Student: The target is a thioredoxin family protein from the TACK group: MRGALEVVLFSKRGCHLCEPVEAEIRSTAIIGTGLTVVDIDEDSVLHDKYWLRIPVVRVEGEDVFEAKMMDQEGEWKNRLAHILGW

The starting antibody Fv, numbered sequentially along each chain, is: VH: QVQLVESGGGVVQPGRSLRLSCAASGFTYRNNVDHWVRQAPGKGLEWVALIESINDLKYYADSVKGRFTISRDNSKNTVYLQVNTLRAEDTALYYCARHEVRRGESSDIRLDYWGQGTLVTVSS VL: QSVLTQPPSVSAAPGQMVTISCSGSSSIIGYNYVSWYQHLPGTAPKLLIYDDSKRPSGIPDRFSGSKSGTSVTLGITGLQTGDEADYYCGTYDRIYARFVFGGGTKLTVL

Structure prediction before any mutation:
Amino acid sequence: MRGALEVVLFSKRGCHLCEPVEAEIRSTAIIGTGLTVVDIDEDSVLHDKYWLRIPVVRVEGEDVFEAKMMDQEGEWKNRLAHILGW
Amino acid sequence: QVQLVESGGGVVQPGRSLRLSCAASGFTYRNNVDHWVRQAPGKGLEWVALIESINDLKYYADSVKGRFTISRDNSKNTVYLQVNTLRAEDTALYYCARHEVRRGESSDIRLDYWGQGTLVTVSS
Amino acid sequence: QSVLTQPPSVSAAPGQMVTISCSGSSSIIGYNYVSWYQHLPGTAPKLLIYDDSKRPSGIPDRFSGSKSGTSVTLGITGLQTGDEADYYCGTYDRIYARFVFGGGTKLTVL
Repeated sequence: MRGALEVVLFSKRGCHLCEPVEAEIRSTAIIGTGLTVVDIDEDSVLHDKYWLRIPVVRVEGEDVFEAKMMDQEGEWKNRLAHILGW
Repeated sequence: QVQLVESGGGVVQPGRSLRLSCAASGFTYRNNVDHWVRQAPGKGLEWVALIESINDLKYYADSVKGRFTISRDNSKNTVYLQVNTLRAEDTALYYCARHEVRRGESSDIRLDYWGQGTLVTVSS
Repeated sequence: QSVLTQPPSVSAAPGQMVTISCSGSSSIIGYNYVSWYQHLPGTAPKLLIYDDSKRPSGIPDRFSGSKSGTSVTLGITGLQTGDEADYYCGTYDRIYARFVFGGGTKLTVL
């Protein structure tokens, strides 16, 4: 892998649905993946944009996964892996 | 003192339409989620729809999707529910409710404030 | 069938304690915060508990909420005749982008 894959997880304290998404990214991340977890409560613009949509996953600057894509229990992990190119 | 006041209910025949209004006053916070909730005679509360103020997100219960439309007019501080193709099972007392969204609170929606309700009766 | 299940009724004498349960799947209860609403006859519903266990300003501490596994519970101590009402649990399901109420529980104070 020539470049690091930059992954951002938009989250907040008390977001229970965000917890398994973070865990899945960390447990399946390939070498060269850089994960940043952003607490949207630290920025009013991020909070207003994302608070209904979290967990939101951004890859290389593009929002590519969000809570409503977890509509099939057990399949969302495969969707996330596909999006992350795994 | 905050207040939500519903209006626009009435008696209508099946297949007809009504527009419900929810006038809000005394609220100072800009980030809100507004809801419509109904209660049919002898039944419990049923959530109908919501509209979120910042991103204009709109979500509907499956029972009303495609027939009801939620909207708002910020200049009048009023939320609307257009109820189309009415059926007997849409007979209910319709409440509006509001969640004032604050940074640092939970990520979940709730219904902080409620109006008194407006009655819709679908009768032939 | 309701996603959130409540007993249809509970009863207790004035001064006693009662609990009202609300159960659902782990995906609804485990991932989402639950709120509780009081619906007194002839009035609008009122928020009693949010975020599973927090009370809004003006709600007395004899109302409490808790969560264990796939169940949440509303507790009411020191029952008063004025507590006779319908009680609903509710939650926002952010995966399906909808709010849901339980079927409601009628509290009778005998």

Tutor: All structures and binding effects here are predictions from modelled interfaces, not measurements.

Student: Is the variant with VL Y92→P and VL Y96→Q predicted to improve on the start?

Tutor: No, it is a step backward. VL Y92 in CDR-L3 rests against target L52, and proline gives that up, while VL Q96 only grazes target Q72. VL R94 also loses its hydrogen bond to the target's L52 backbone, so proline may distort the loop as well as removing a useful ring.

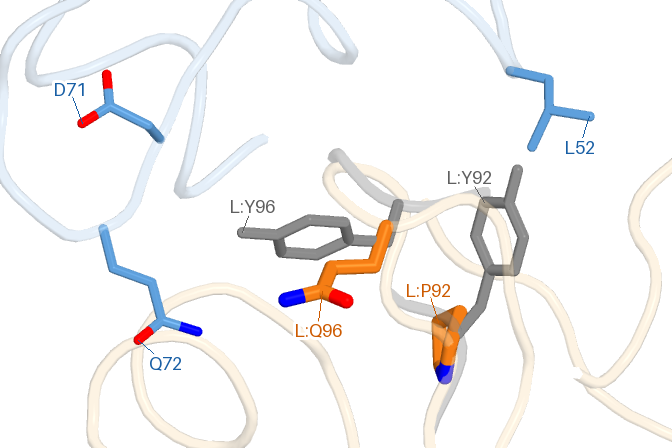
VL Y92→P and Y96→Q are shown with target L52, D71 and Q72, with old side chains gray, new ones orange and target residues blue. Each close-up shows one of several predicted models, with close polar atoms joined by dashes; the text follows the consensus of the predictions, so the two can differ.

Student: Do VL Y31→F and VL I95→Y make predicted binding weaker than the incumbent's?

Tutor: Yes, weaker. Without its hydroxyl, VL residue 31 in CDR-L1 keeps target H16 and L17 but loses P20. VL Y95 stays on target M70 while trading L17 for D71, and VL Y33 loses its hydrogen bond to target H16. Either mutation could be loosening the fit along this helix.

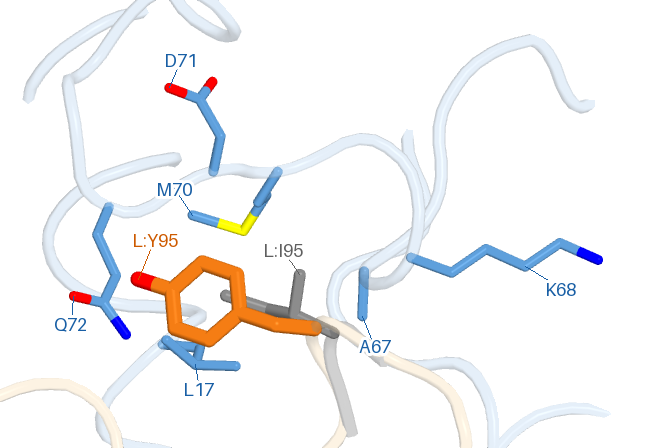
VL I95→Y is shown with target L17, M70 and D71.

Student: Assess whether VL Y92→I with VL R94→E damages binding.

Tutor: It does; predicted binding suffers badly. No reliable pose emerges, so only the old contacts offer clues. VL Y92 touches target L52, while VL R94 lies against target L17, L52, I54 and A67 and hydrogen-bonds to the W51 and L52 backbone. Glutamate cannot donate those bonds, though its effect is inseparable from the loss of the tyrosine.

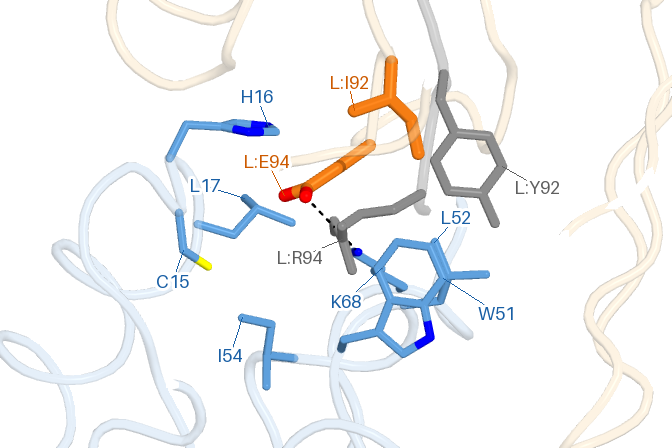
VL R94→E and Y92→I appear with target L17, W51, L52 and I54.

Student: Are VH I54→R and VH G104→P expected to beat the incumbent?

Tutor: No, they do worse. VH R54 in CDR-H2 keeps isoleucine's contact with target D48 and adds a salt bridge. In CDR-H3, however, the backbone hydrogen bond from VH G104 to target D41 disappears. Proline has no backbone NH to donate, which may outweigh the new charge pair.

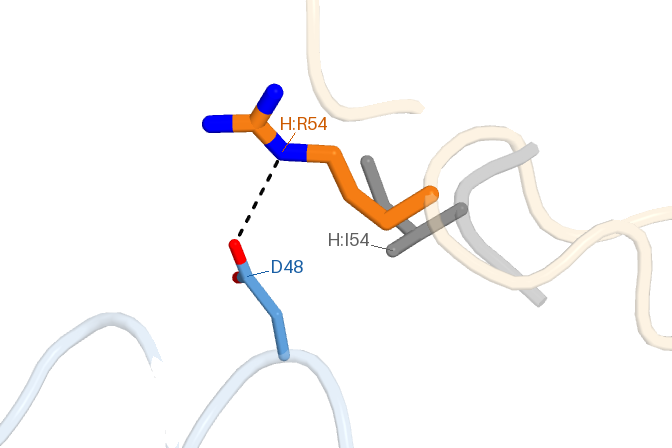
VH I54→R is shown beside target D48.

Student: Does the variant with VH N31→H and VL R94→L bind less well?

Tutor: No, about as well in the prediction. VH residue 31 in CDR-H1 moves its hydrogen bond from target D48 to W51. VL L94 forfeits arginine's bonds to the target backbone but still meets target L17, L52 and A67. That nonpolar packing may suffice, or the histidine may compensate.

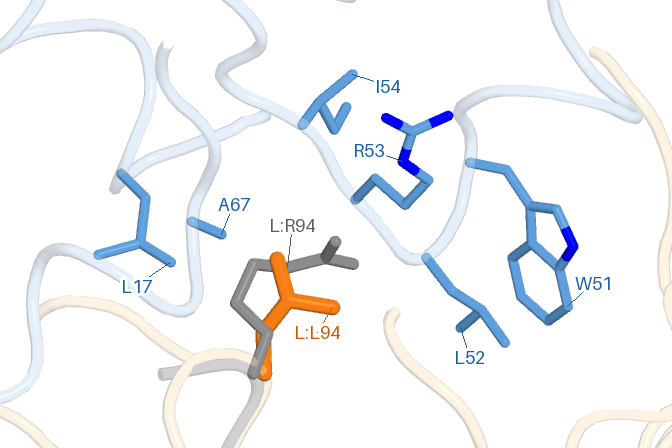
VL R94→L is shown among target L17, W51, L52 and A67.

Student: Do VL Y31→E and VL I95→V harm binding?

Tutor: They don't; predicted binding is stable. VL E31 retains target L17 but loses H16 and P20, and the smaller VL V95 touches target M70 and D71 rather than L17 and M70. The contacts don't explain why this pair is tolerated when the aromatic pair at these positions is not.

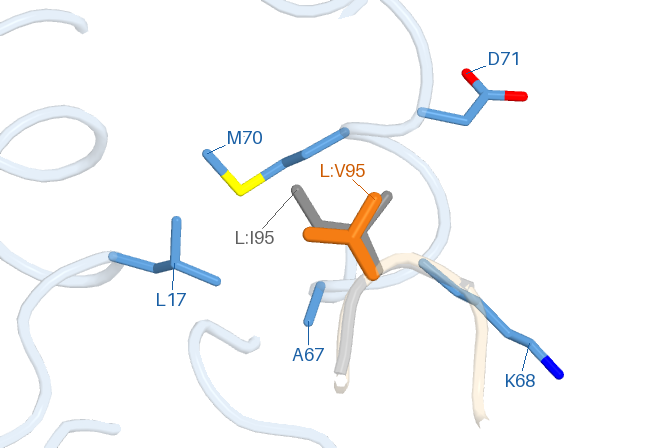
VL I95→V appears with target L17, M70 and D71.

Student: Is VH N55→K with VH I109→Y a predicted improvement?

Tutor: No, a large step backward, with no trustworthy pose. In the incumbent, VH N55 hydrogen-bonds to the target's D48 backbone, and VH I109 sits against target W51 and L52. Lysine may be too long for that bond, or tyrosine too bulky for that patch.

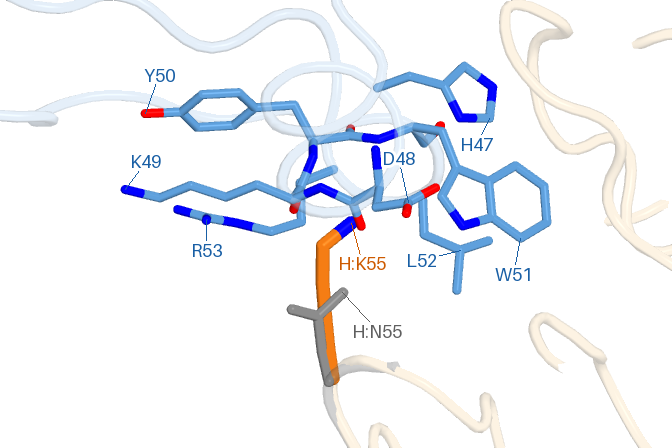
VH N55→K is laid onto the earlier design's pose, near target D48, W51 and L52.

Student: Does the variant with VL I95→K and VL Y96→W fall behind the incumbent?

Tutor: No, its computed binding is about equal. Lysine's long stem preserves contact with target L17 and M70 while its tip forms a salt bridge with target E73. VL W96 reaches target D71, where tyrosine has no steady partner. VL R94 loses target I54 and A67, perhaps cancelling these gains.

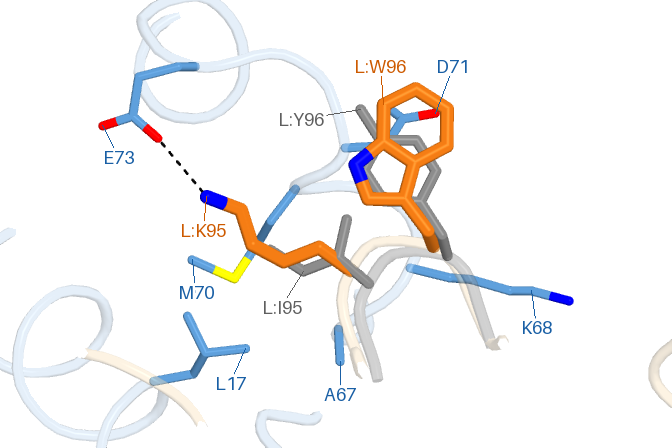
VL I95→K and Y96→W are shown with target L17, M70, D71 and E73.

Student: Assess whether VH G104→Y with VL G30→W hurts binding.

Tutor: It doesn't; modelled binding holds steady. Unlike proline, VH Y104 keeps the backbone hydrogen bond to target D41, suggesting that the main chain matters more here than size. Its added packing and second bond to that residue bring no evident benefit. VL W30, like glycine, merely brushes target H16.

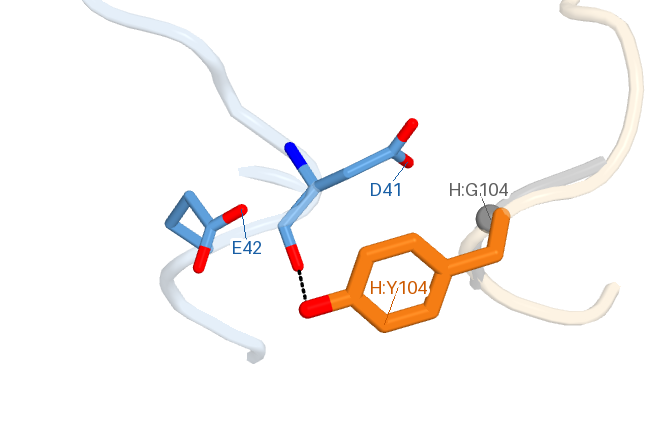
VH G104→Y appears beside target D41 and E42.

Student: Are VH I109→L and VL I95→G predicted to improve on the incumbent, which is still the starting design?

Tutor: Yes, and both carry forward. VH L109 keeps the hydrophobic contact with target W51 and L52. VL G95 exchanges packing against target L17 and M70 for a backbone-to-backbone hydrogen bond with D71, and VL Y92 gains a bond to the target's L52 backbone. Glycine may let CDR-L3 settle more closely, although leucine could also contribute.

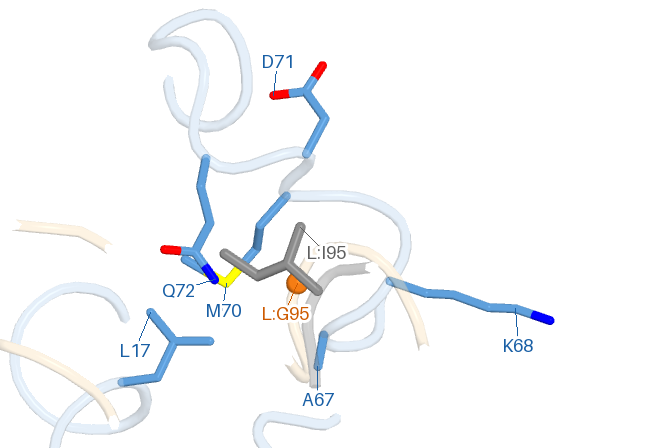
VL I95→G is shown with target L17, M70 and D71.

Student: Does adding VH N31→H and VL G30→R weaken binding relative to this new incumbent?

Tutor: No, predicted binding is better, so this variant takes over. VH H31 lies against target D48 in place of asparagine's hydrogen bond, and VH Y59 gains contact with target L52. VL R30, like glycine, only skims target H16. These modest changes don't reveal which mutation helps.

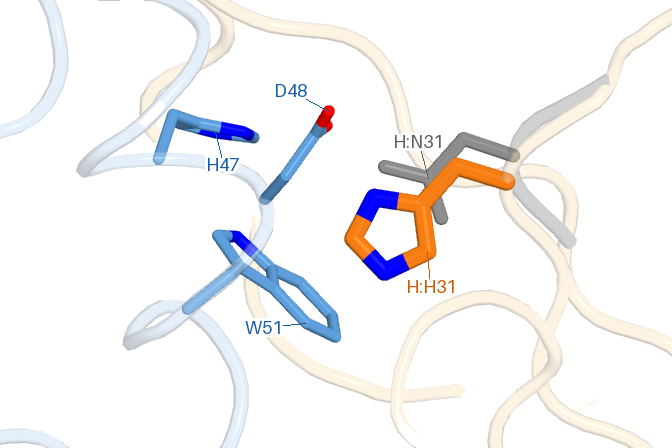
VH N31→H appears with target H47, D48 and W51.

Student: Do VL Y92→D and VL Y96→W damage binding?

Tutor: They do; predicted binding drops sharply. VL D92 loses both the packing and the hydrogen bond with target L52, and VL W96 loses the contact that the incumbent's tyrosine makes with target D71. VL R94 also releases the target's W51 and L52 backbone. Since tryptophan is tolerated in an earlier pairing, the likelier cause is a short, charged aspartate beside a nonpolar patch.

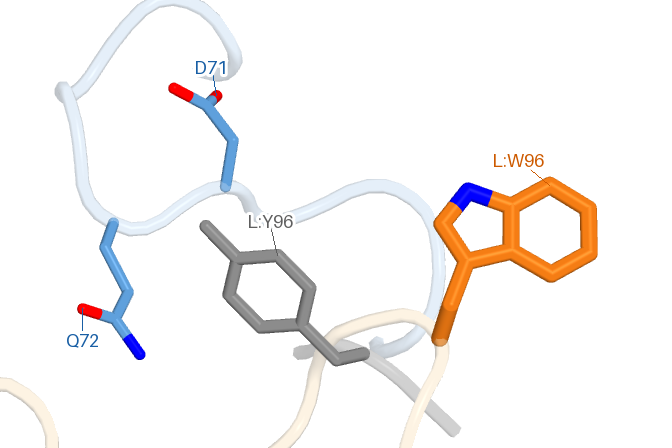
VL Y96→W is shown with target D71 and Q72.

Student: Is VL G95→Q with VL Y96→L expected to be an improvement?

Tutor: No, roughly equal. The incumbent's VL G95 has only glancing contacts, whereas glutamine lies against target L17 and M70 and bonds to the M70 backbone. That may be offset by VL L96 leaving target D71 and VL Y92 losing its bond to target L52.

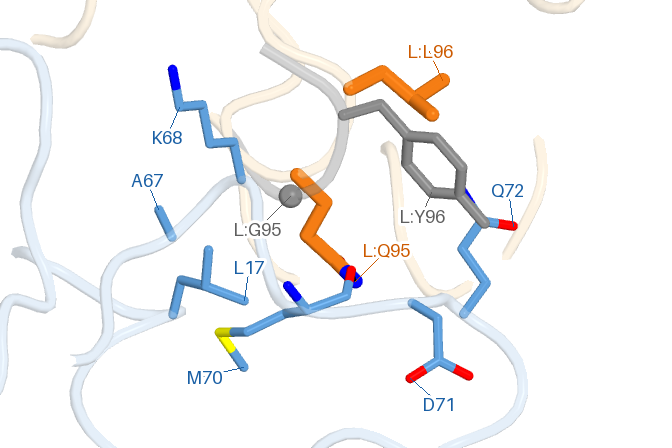
VL G95→Q and Y96→L appear with target L17, M70, D71 and Q72.

Student: Does the variant with VH V33→L and VL G95→A bind less well?

Tutor: Yes, far less well by prediction. Both positions go from faint contact to packing, VH L33 against target W51 and L52, and VL A95 against target M70. VL Y92 loses its bond to target L52, but that also happens in the previous variant, so the contacts don't explain the drop. Crowding by the larger leucine is one possibility.

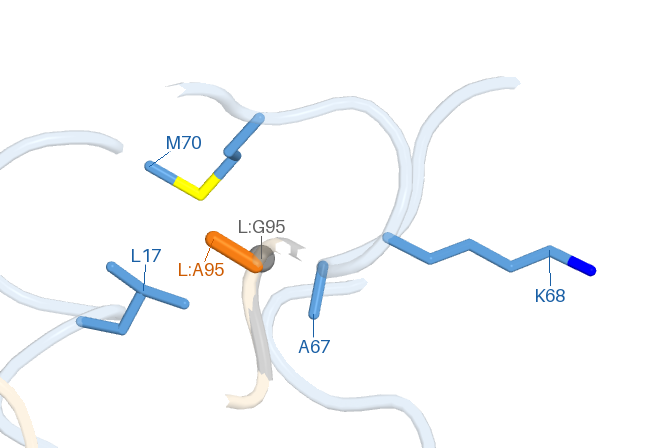
VL G95→A is shown with target L17, A67, K68 and M70.

Student: Assess whether VH E52→Q with VL D93→S impairs binding.

Tutor: It does; computed binding suffers. VH Q52 keeps target L52 and adds a bond to the D48 backbone, while VL S93 loses only a faint touch on target Q72. Farther away, VH R103 loses its packing and hydrogen bond with target D41. Removing these negative charges may shift how the loops sit.

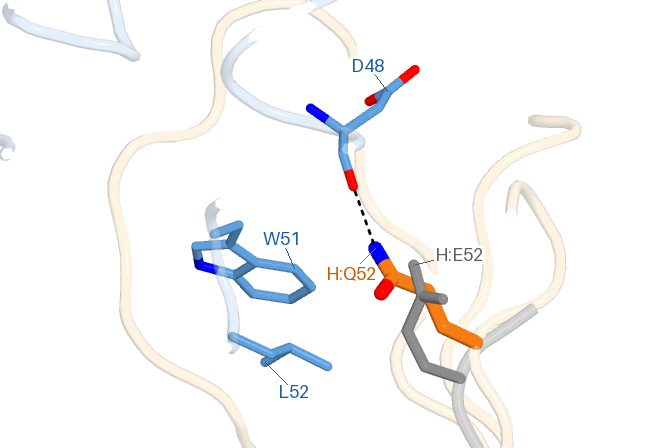
VH E52→Q appears with target D48, W51 and L52.

Student: Are VH R30→W and VL G95→P predicted to beat the incumbent?

Tutor: No, they come out about level. Tryptophan gives up the salt bridge from VH R30 to target D48, though VH H31 gains a hydrogen bond there. VL P95 adds nonpolar contact with target L17 and M70, while VH L109's packing and VL Y92's bond to target L52 disappear. Gains and losses appear to balance.

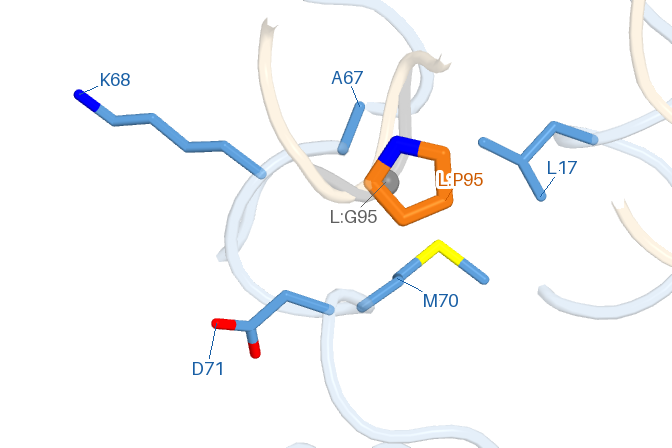
VL G95→P is shown with target L17, M70 and D71.

Student: Which design is best overall?

Tutor: The one carrying VH N31→H, VH I109→L, VL G30→R and VL I95→G. Its interface is confidently modelled, and it is predicted to bind far better than the start: VH: QVQLVESGGGVVQPGRSLRLSCAASGFTYRHNVDHWVRQAPGKGLEWVALIESINDLKYYADSVKGRFTISRDNSKNTVYLQVNTLRAEDTALYYCARHEVRRGESSDLRLDYWGQGTLVTVSS VL: QSVLTQPPSVSAAPGQMVTISCSGSSSIIRYNYVSWYQHLPGTAPKLLIYDDSKRPSGIPDRFSGSKSGTSVTLGITGLQTGDEADYYCGTYDRGYARFVFGGGTKLTVL

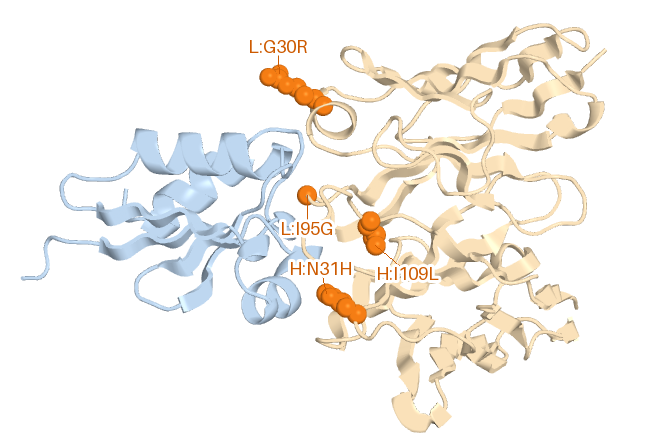
The final complex shows the target in pale blue and the binder in pale orange, with side chains that differ from the start as orange spheres.

Student: What does this target want from a binder?

Tutor: The predictions favor close-fitting, largely nonpolar cover for target W51 and L52, supplied by VH H99, V101 and L109, with VH L57 and Y59 alongside. They also favor VL Y92, which both packs and hydrogen-bonds there. VL R94 bonds to the nearby target backbone, although leucine is tolerated in one pairing.

Around that core, VH R30, H31, I54 and N55 meet target D48 with positive charge, packing and a hydrogen bond. VH R103 and a backbone NH at VH 104 hold target D41, and VL Y31 and Y33 lay aromatic rings against target H16. Glycine at VL 95 belongs to the best design, though several side chains are accepted there.

Because the mutations come in pairs, individual blame remains an inference. Still, the predictions argue against replacing VL Y92, placing an acid at VL 94 or proline at VH 104, adding bulk at VH 33, 55 or 109, and neutralizing VH E52 and VL D93 together. They favor preserving the fit around target W51, L52 and D41 over simply adding contacts.